Student: The target is a GGDEF domain-containing protein from Gammaproteobacteria.

Target sequence: NIINAIKTGDVKRAPRLEAMLSKAIETNKQRELSYVRQATIDALTGCKNRRAFDSDIAALMNDHQPFALALVDIDNFKSINDTWGHLNGDIVLRNVAREGLQVLRPLEISLYRYGGEEFAVVFPAEHIDN

Starting minibinder: MLSWRERVAEFLEERLGSNAEEEEEEEEEEDDDDDDDFLRIRVEVYEYDPKTGVLAKPLIFYLNI

Here is the predicted structure of the unmutated complex.
């Protein structure tokens, strides 16, 4: 506990040092949050990524929890990219994710981008059951 | 009573599918842009049974969004 150690050591004599150390801790915390986001969040769409999906599913299976899994595929997405360009395909992906997150996030149901045009939704038993 | 897969499918269709927005038939020449060639998604819904460790066979359906 570095903050407590600083407080119990003669911190009053080094207020500038305390400020510098506190800022360094905050900066490192922000860096760690950025790494977590990179590891679990799809940068294009803002939903969870494939790595997060694999981890979350494994955890549910290891805990012997029932769940429903919806695999979602955009029909003809390759044709959209081929006809309208990669940029329009990205817009489509963002819109699909936005619509899904708007519906699912308030219910604490996770949406994942599993592949280039594939999304997944995991429904724990307690959210839909009865 | 609906199975869990059917409840999930009903939920997704209600919240993500076209929202019961009925096109006026008098604008039939306006085609059904939202209906025909807009984003159609294919959804497979599986149910995991922890007793067997196997995903149950899917319920498959399509939505226009």
């Amino acid at each position: 506990n570095i903050i407590n150690a600083i407080k119990t050591g003669d911190v009053k004599r080094a207020p500038r040092l305390e400020a510098m150390l506190s800022k360094a801790i905050e900066t490192n915390k922000q860096r760690e949050l950025s790494y977590v986001r990179q590891a679990t969040i799809d940068a294009l769409t803002g939903c969870k990524n494939r790595r997060a999906f694999d981890s979350d599913i494994a955890a549910l299976m290891n805990d012997h929890q029932p769940f429903a899994l919806a695999l979602v595929d955009i029909d003809n997405f390759k044709s959209i990219n081929d006809t309208w360009g990669h940029l329009n395909g990205d817009i489509v992906l963002r819109n699909v994710a936005r619509e899904g997150l708007q519906v699912l996030r308030p219910l604490e149901i996770s949406l994942y981008r599993y592949g280039g045009e594939e999304f997944a939704v995991v429904f724990p038993a307690e959210h839909i059951d009865n | 009573m609906l199975s869990w897969r059917e409840r999930v499918a009903e939920f997704l269709e209600e919240r993500l599918g076209s929202n019961a927005e009925e096109e006026e038939e008098e604008e039939e020449e306006e085609d059904d842009d939202d209906d025909d060639d807009f984003l159609r998604i294919r959804v497979e819904v599986y149910e995991y049974d922890p007793k067997t460790g196997v995903l149950a066979k899917p319920l498959i359906f399509y939505l226009n969004i």

Tutor: All structures and outcomes here are computed predictions, not measurements.

Student: Binder L16, in the helix, touches target V103, and loop residue P50 rests against target H64, Q65 and P66. Is L16→E + P50→I likely to reinforce the interaction?

Tutor: No, it likely undermines it severely, so the starting design stays the current lead. No reliable pose emerges. A charge beside hydrophobic target V103 could be costly, as could losing proline's rigidity.

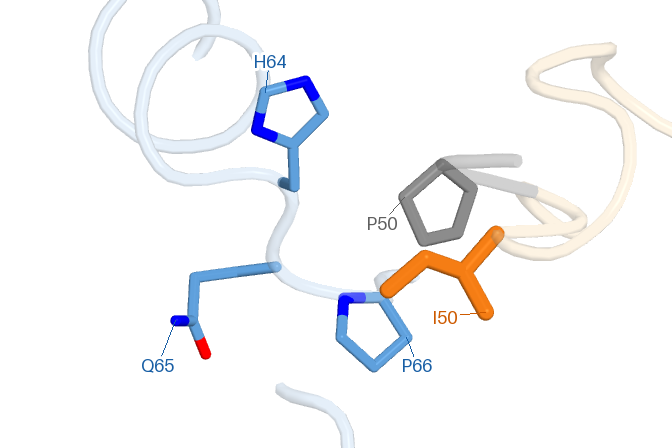
P50→I beside target H64, Q65 and P66, with the old side chain gray, the new one orange and target residues blue. Here and below, any dashes link polar atoms that lie close in one sampled model; some don't hold up in repeat predictions, and the text doesn't count them.

Student: In the binder's first strand, R40 makes a backbone hydrogen bond and a salt bridge to target D75, while E47 grazes target F67 and A68. Does binding survive R40→F + E47→A intact?

Tutor: No, predicted binding weakens. The binder's placement is uncertain, but phenylalanine cannot form that salt bridge, which may contribute.

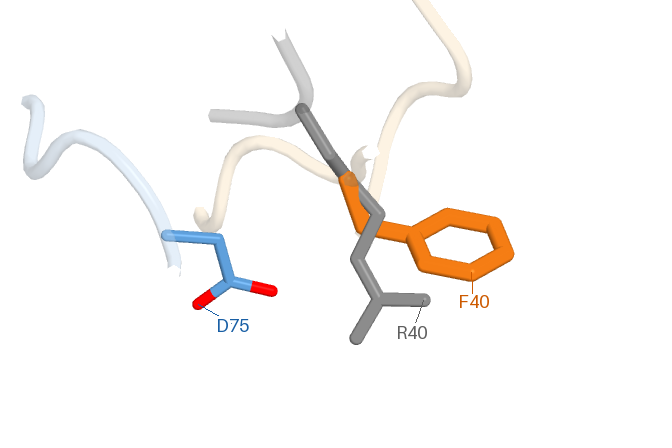
R40→F near target D75, overlaid on the earlier pose.

Student: Binder helix residue R7 touches target N130, and strand residue E44 pairs with target L71's backbone. Does R7→N + E44→N outperform the current lead?

Tutor: No, it is predicted to underperform. Without a dependable pose, asparagine's modest preference for helices and strands is only a possible cause.

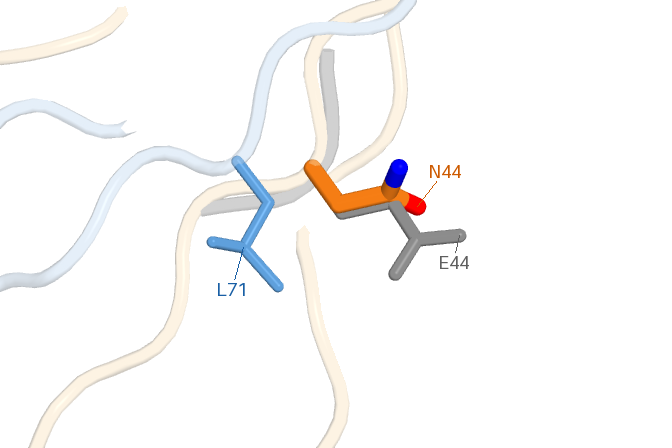
E44→N beside target L71.

Student: Binder strand residue R42 bonds to target D73's backbone, and P50 meets the target's H64–P66 loop. What happens to affinity with R42→F + P50→M?

Tutor: Predicted affinity falls sharply, leaving no trustworthy pose. Both designs replacing P50 fare badly, hinting that it shapes the binder's loop, though neither isolates it.

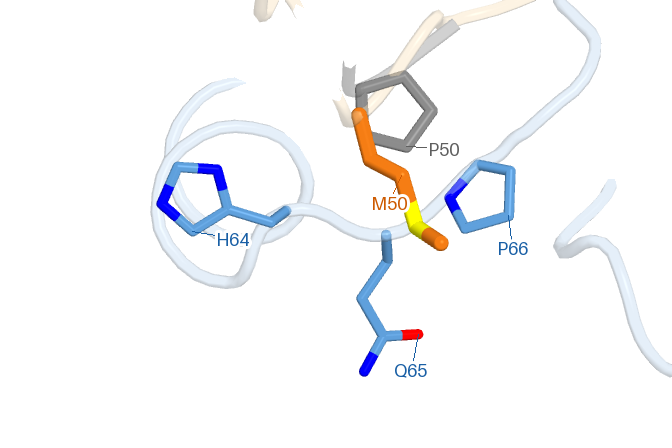
P50→M near target H64, Q65 and P66, overlaid on the earlier pose.

Student: On that strand, binder Y46 touches target L71, and Y48 touches target M61, Q65 and F67. Is Y46→F + Y48→N neutral for binding?

Tutor: No, it is predicted to be very detrimental, with the pose unresolved. Position 46 keeps its ring, so losing the aromatic surface at 48 is the likelier cause.

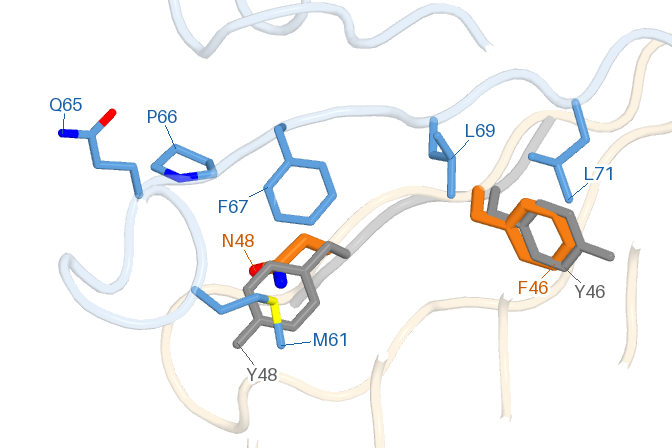
Y46→F + Y48→N with target M61, F67, L69 and L71.

Student: Binder helix residue V8 contacts target F123 and I128, and strand residue I41 contacts target V72 and I74. What's the binding outcome of V8→A + I41→L?

Tutor: No meaningful shift is predicted, so the current lead stands. A8 loses target I128 while L41 adds target V96, perhaps offsetting each other.

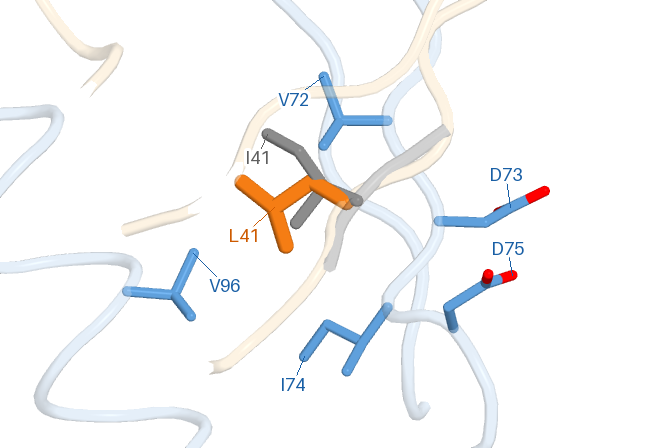
I41→L among target V72, I74 and V96.

Student: Binder helix residue E10 has no lasting target contact, and I41 lies against target V72 and I74. Is E10→R + I41→L likely to reinforce the interaction?

Tutor: Yes, likely reinforced, and this becomes the current lead. R10 still makes no stable contact, L41 keeps the same partners, and binder L16 gains target E99. These contacts don't clearly explain the gain.

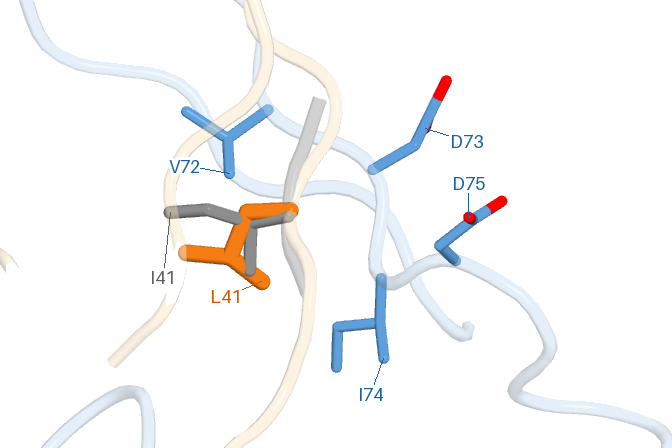
I41→L beside target V72 through D75.

Student: Binder E47 skims target F67 and A68, Y48 meets target M61 and F67, and second-strand L55 also touches that F67. Does binding survive E47→Q + Y48→W + L55→H intact?

Tutor: No, modelled binding weakens. Q47 stays peripheral and W48 adds target Q65, but H55 loses target F67. The more polar histidine may cover that ring poorly.

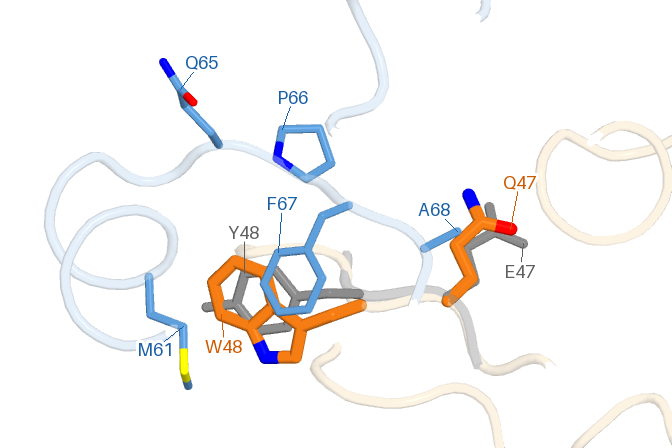
E47→Q + Y48→W with target M61, Q65, F67 and A68.

Student: Binder L41 sits against target V72 and I74, and V45, on the same strand, brushes target L69 and A70. Is it correct that L41→K + V45→L outperforms the current lead?

Tutor: No, it is predicted to underperform badly. L45 settles against target A70, but K41 loses target I74. Placing a charge in this hydrophobic patch is probably expensive.

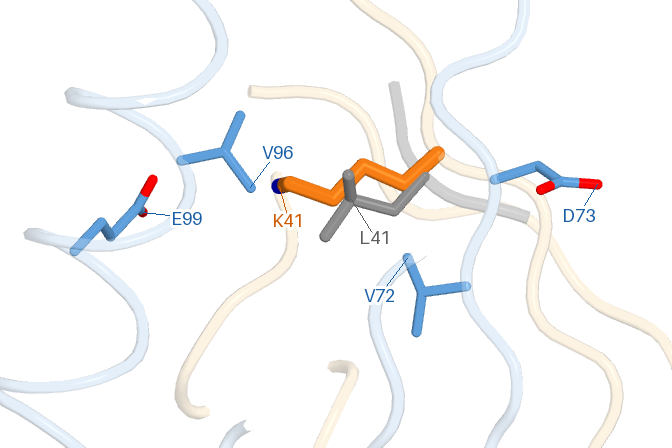
L41→K near target V72, V96 and E99, with the old binder overlaid on the new pose.

Student: Along the binder's strand, V43 touches target V72, E44 pairs with target L71, and Y48 covers target M61 and F67. What happens to affinity with V43→F + E44→R + Y48→L?

Tutor: Computed affinity falls, although those contacts persist and R44 forms salt bridges with target D73 and E118. The binder's helix loses contacts with target E99 and V103, so the altered strand may disturb its seating.

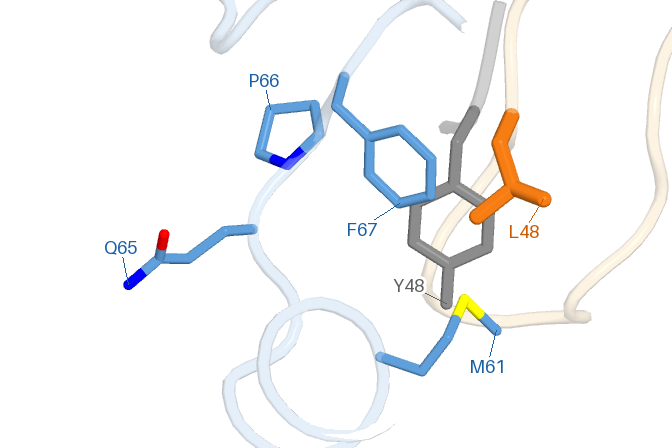
Y48→L beside target M61 and F67.

Student: Binder helix residue W4 spans target P66, F67, A68, P124, A125 and I128, while L41 meets target V72 and I74. Is W4→F + L41→N neutral?

Tutor: No, it is predicted to be detrimental. F4 trades target P66 and P124 for F123. N41 keeps its neighbours, but its polar amide probably suits them poorly.

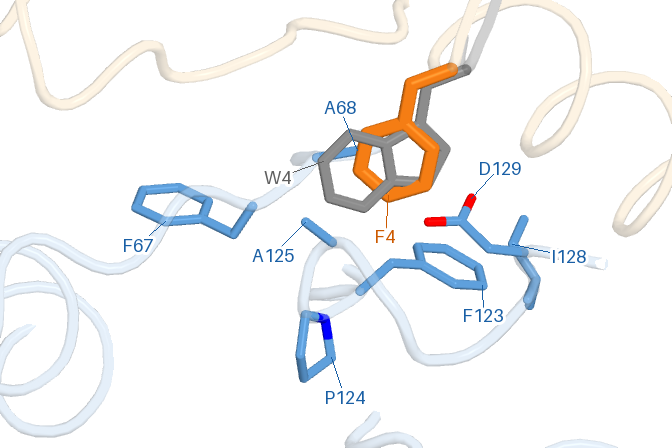
W4→F among target F67, A68, F123, A125 and I128.

Student: Binder V8 touches target F123 and I128, helix residue R15 touches target V103, and E44 pairs with target L71. What's the binding outcome of V8→A + R15→L + E44→R?

Tutor: A large predicted reduction. L15 keeps target V103 and R44 bridges to target D73, but A8 loses target I128 and binder W4 sheds contacts. Looser helix packing may outweigh the added charge pairing.

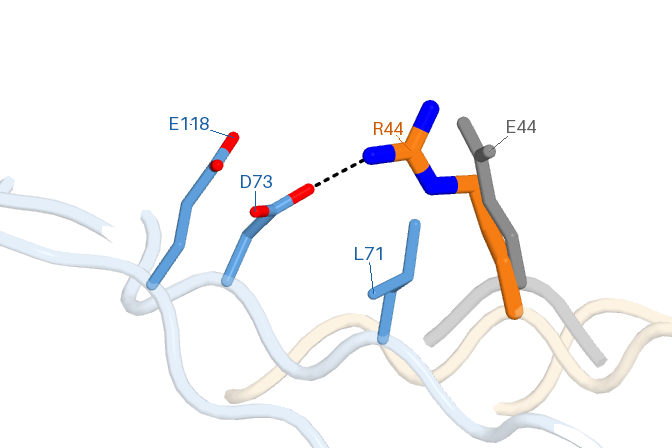
E44→R with target L71, D73 and E118.

Student: Binder W4 covers the patch around target F67 and I128, first-strand L39 touches target V92, and L55 touches target F67. Is W4→L + L39→I + L55→F likely to reinforce the interaction?

Tutor: Yes, likely reinforced, and all three edits enter the current lead. L4 keeps only target F67, A68 and I128, while I39 adds target V96 and F55 adds target L69. Broader hydrophobic packing by the strands may help, though no edit is isolated.

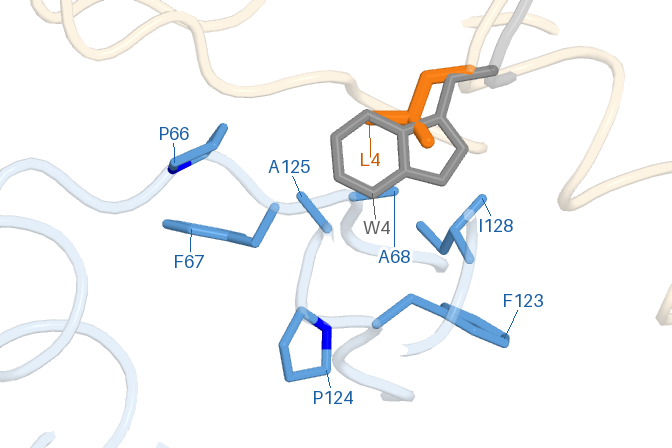
W4→L among target F67, A68, P124 and I128.

Student: Binder L16 lies against target E99 and V103, and third-strand I65 against target V96 and E99. Does binding survive L16→E + I65→A intact?

Tutor: No, predicted binding weakens greatly. Both positions disengage and the pose shifts. Target E99 may repel the glutamate, and alanine is probably too short to reach.

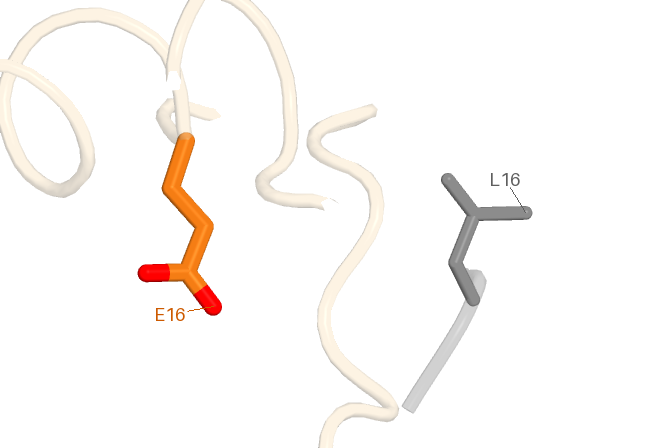
L16→E, with the old binder overlaid on the new pose and no target residue close enough to draw.

Student: Binder L16 contacts target E99 and V103, Y46 contacts target L69 and L71, and Y48 contacts target M61 and F67. Does L16→R + Y46→N + Y48→F outperform the current lead?

Tutor: No, it is predicted to fall far short, with no credible pose. A charge at 16 or the missing ring at 46 could each spoil hydrophobic packing.

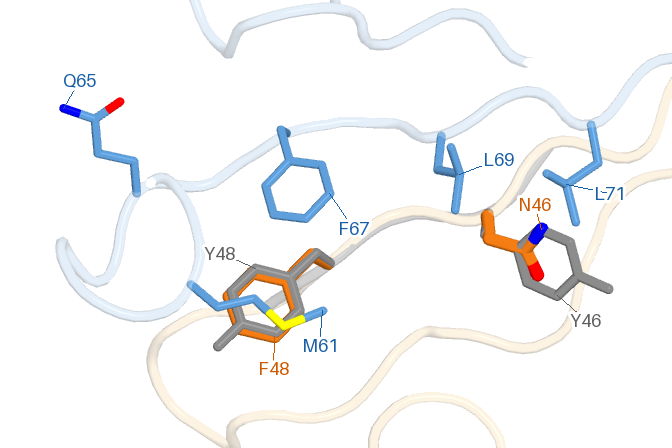
Y46→N + Y48→F with target M61, F67, L69 and L71.

Student: Binder helix residue E13 has no persistent contact, while L16 meets target E99 and V103. What happens to affinity with E13→M + L16→W?

Tutor: Predicted affinity rises, making this the current lead. W16 lies on target E99 and G100, where glycine's lack of a side chain may leave room for a broad ring. M13 stays unengaged but could help indirectly.

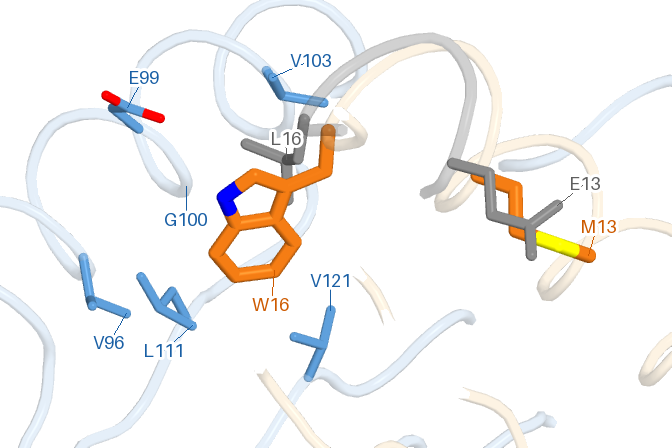
E13→M + L16→W with target E99, G100 and V103, the old binder overlaid on the new pose.

Student: Binder Y46 touches target I6 and L71 and pairs with target L69, while third-strand Y62 grazes target D75. Is Y46→D + Y62→K neutral?

Tutor: No, it is expected to be detrimental. D46 keeps only the backbone bond, and K62 gains a salt bridge to target D75 as binder R40 loses its own. That exchange probably cannot repay the lost ring packing.

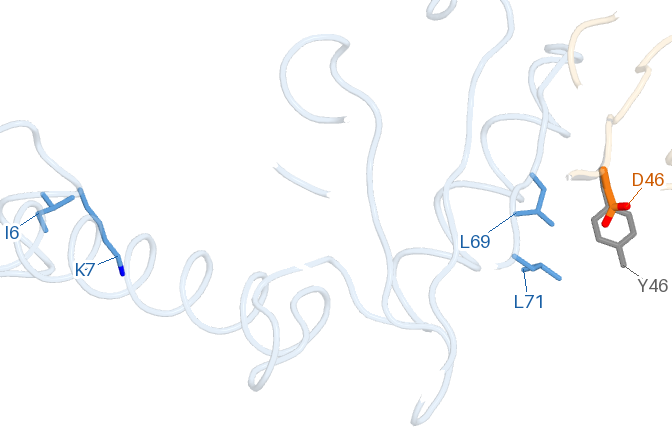
Y46→D with target I6, K7, L69 and L71.

Student: Binder R15 now just brushes target V103, and W16 covers target E99 and G100. What's the binding outcome of R15→L + W16→N?

Tutor: A large predicted reduction. L15 remains marginal and N16 loses hold of the target, pointing to the missing tryptophan as the likelier cause.

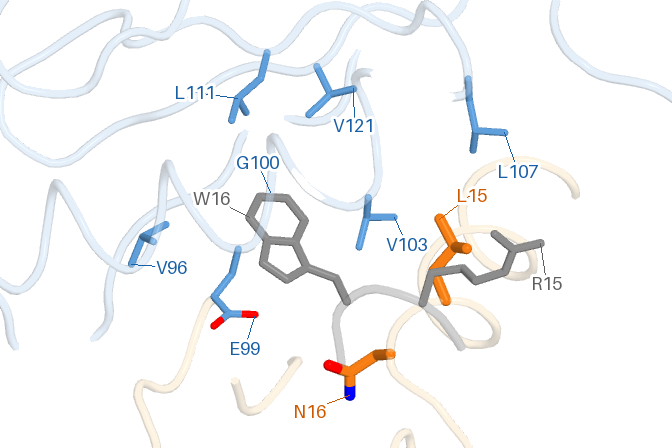
R15→L + W16→N near target E99, G100 and V103.

Student: Which design is best overall?

Tutor: The one carrying W4→L + E10→R + E13→M + L16→W + L39→I + I41→L + L55→F. It has a confidently modelled interface and is predicted to bind far better than the start.

Final sequence: MLSLRERVARFLMERWGSNAEEEEEEEEEEDDDDDDDFIRLRVEVYEYDPKTGVFAKPLIFYLNI

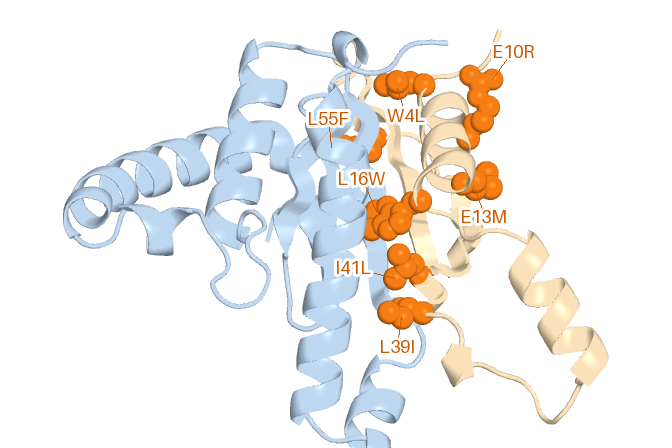
The final complex, with the target pale blue, the binder pale orange and side chains that differ from the start as orange spheres.

Student: What does this target want from a binder?

Tutor: The predictions favor a binder strand whose positions 40, 42, 44, 46 and 48 form backbone hydrogen bonds with target D75, D73, L71, L69 and F67. Along it, they favor aliphatic residues at 39, 41 and 43 against target V72, I74, V92 and V96, tyrosines at 46 and 48, and arginine at 40 for target D75. Beyond it, the best design keeps P50 against the target's loop and sets F55 on target F67 and L69.

In the binder's helix, they favor hydrophobic residues at 4, 8, 11 and 12 around target F67, F123 and I128, and a large hydrophobic residue at 16, with tryptophan over target G100 in the best design.

They disfavor charged or small polar residues at binder 16, 41 and 46, and extra salt bridges bought at the expense of packing. Because the edits come in groups, these preferences for individual positions remain inferences.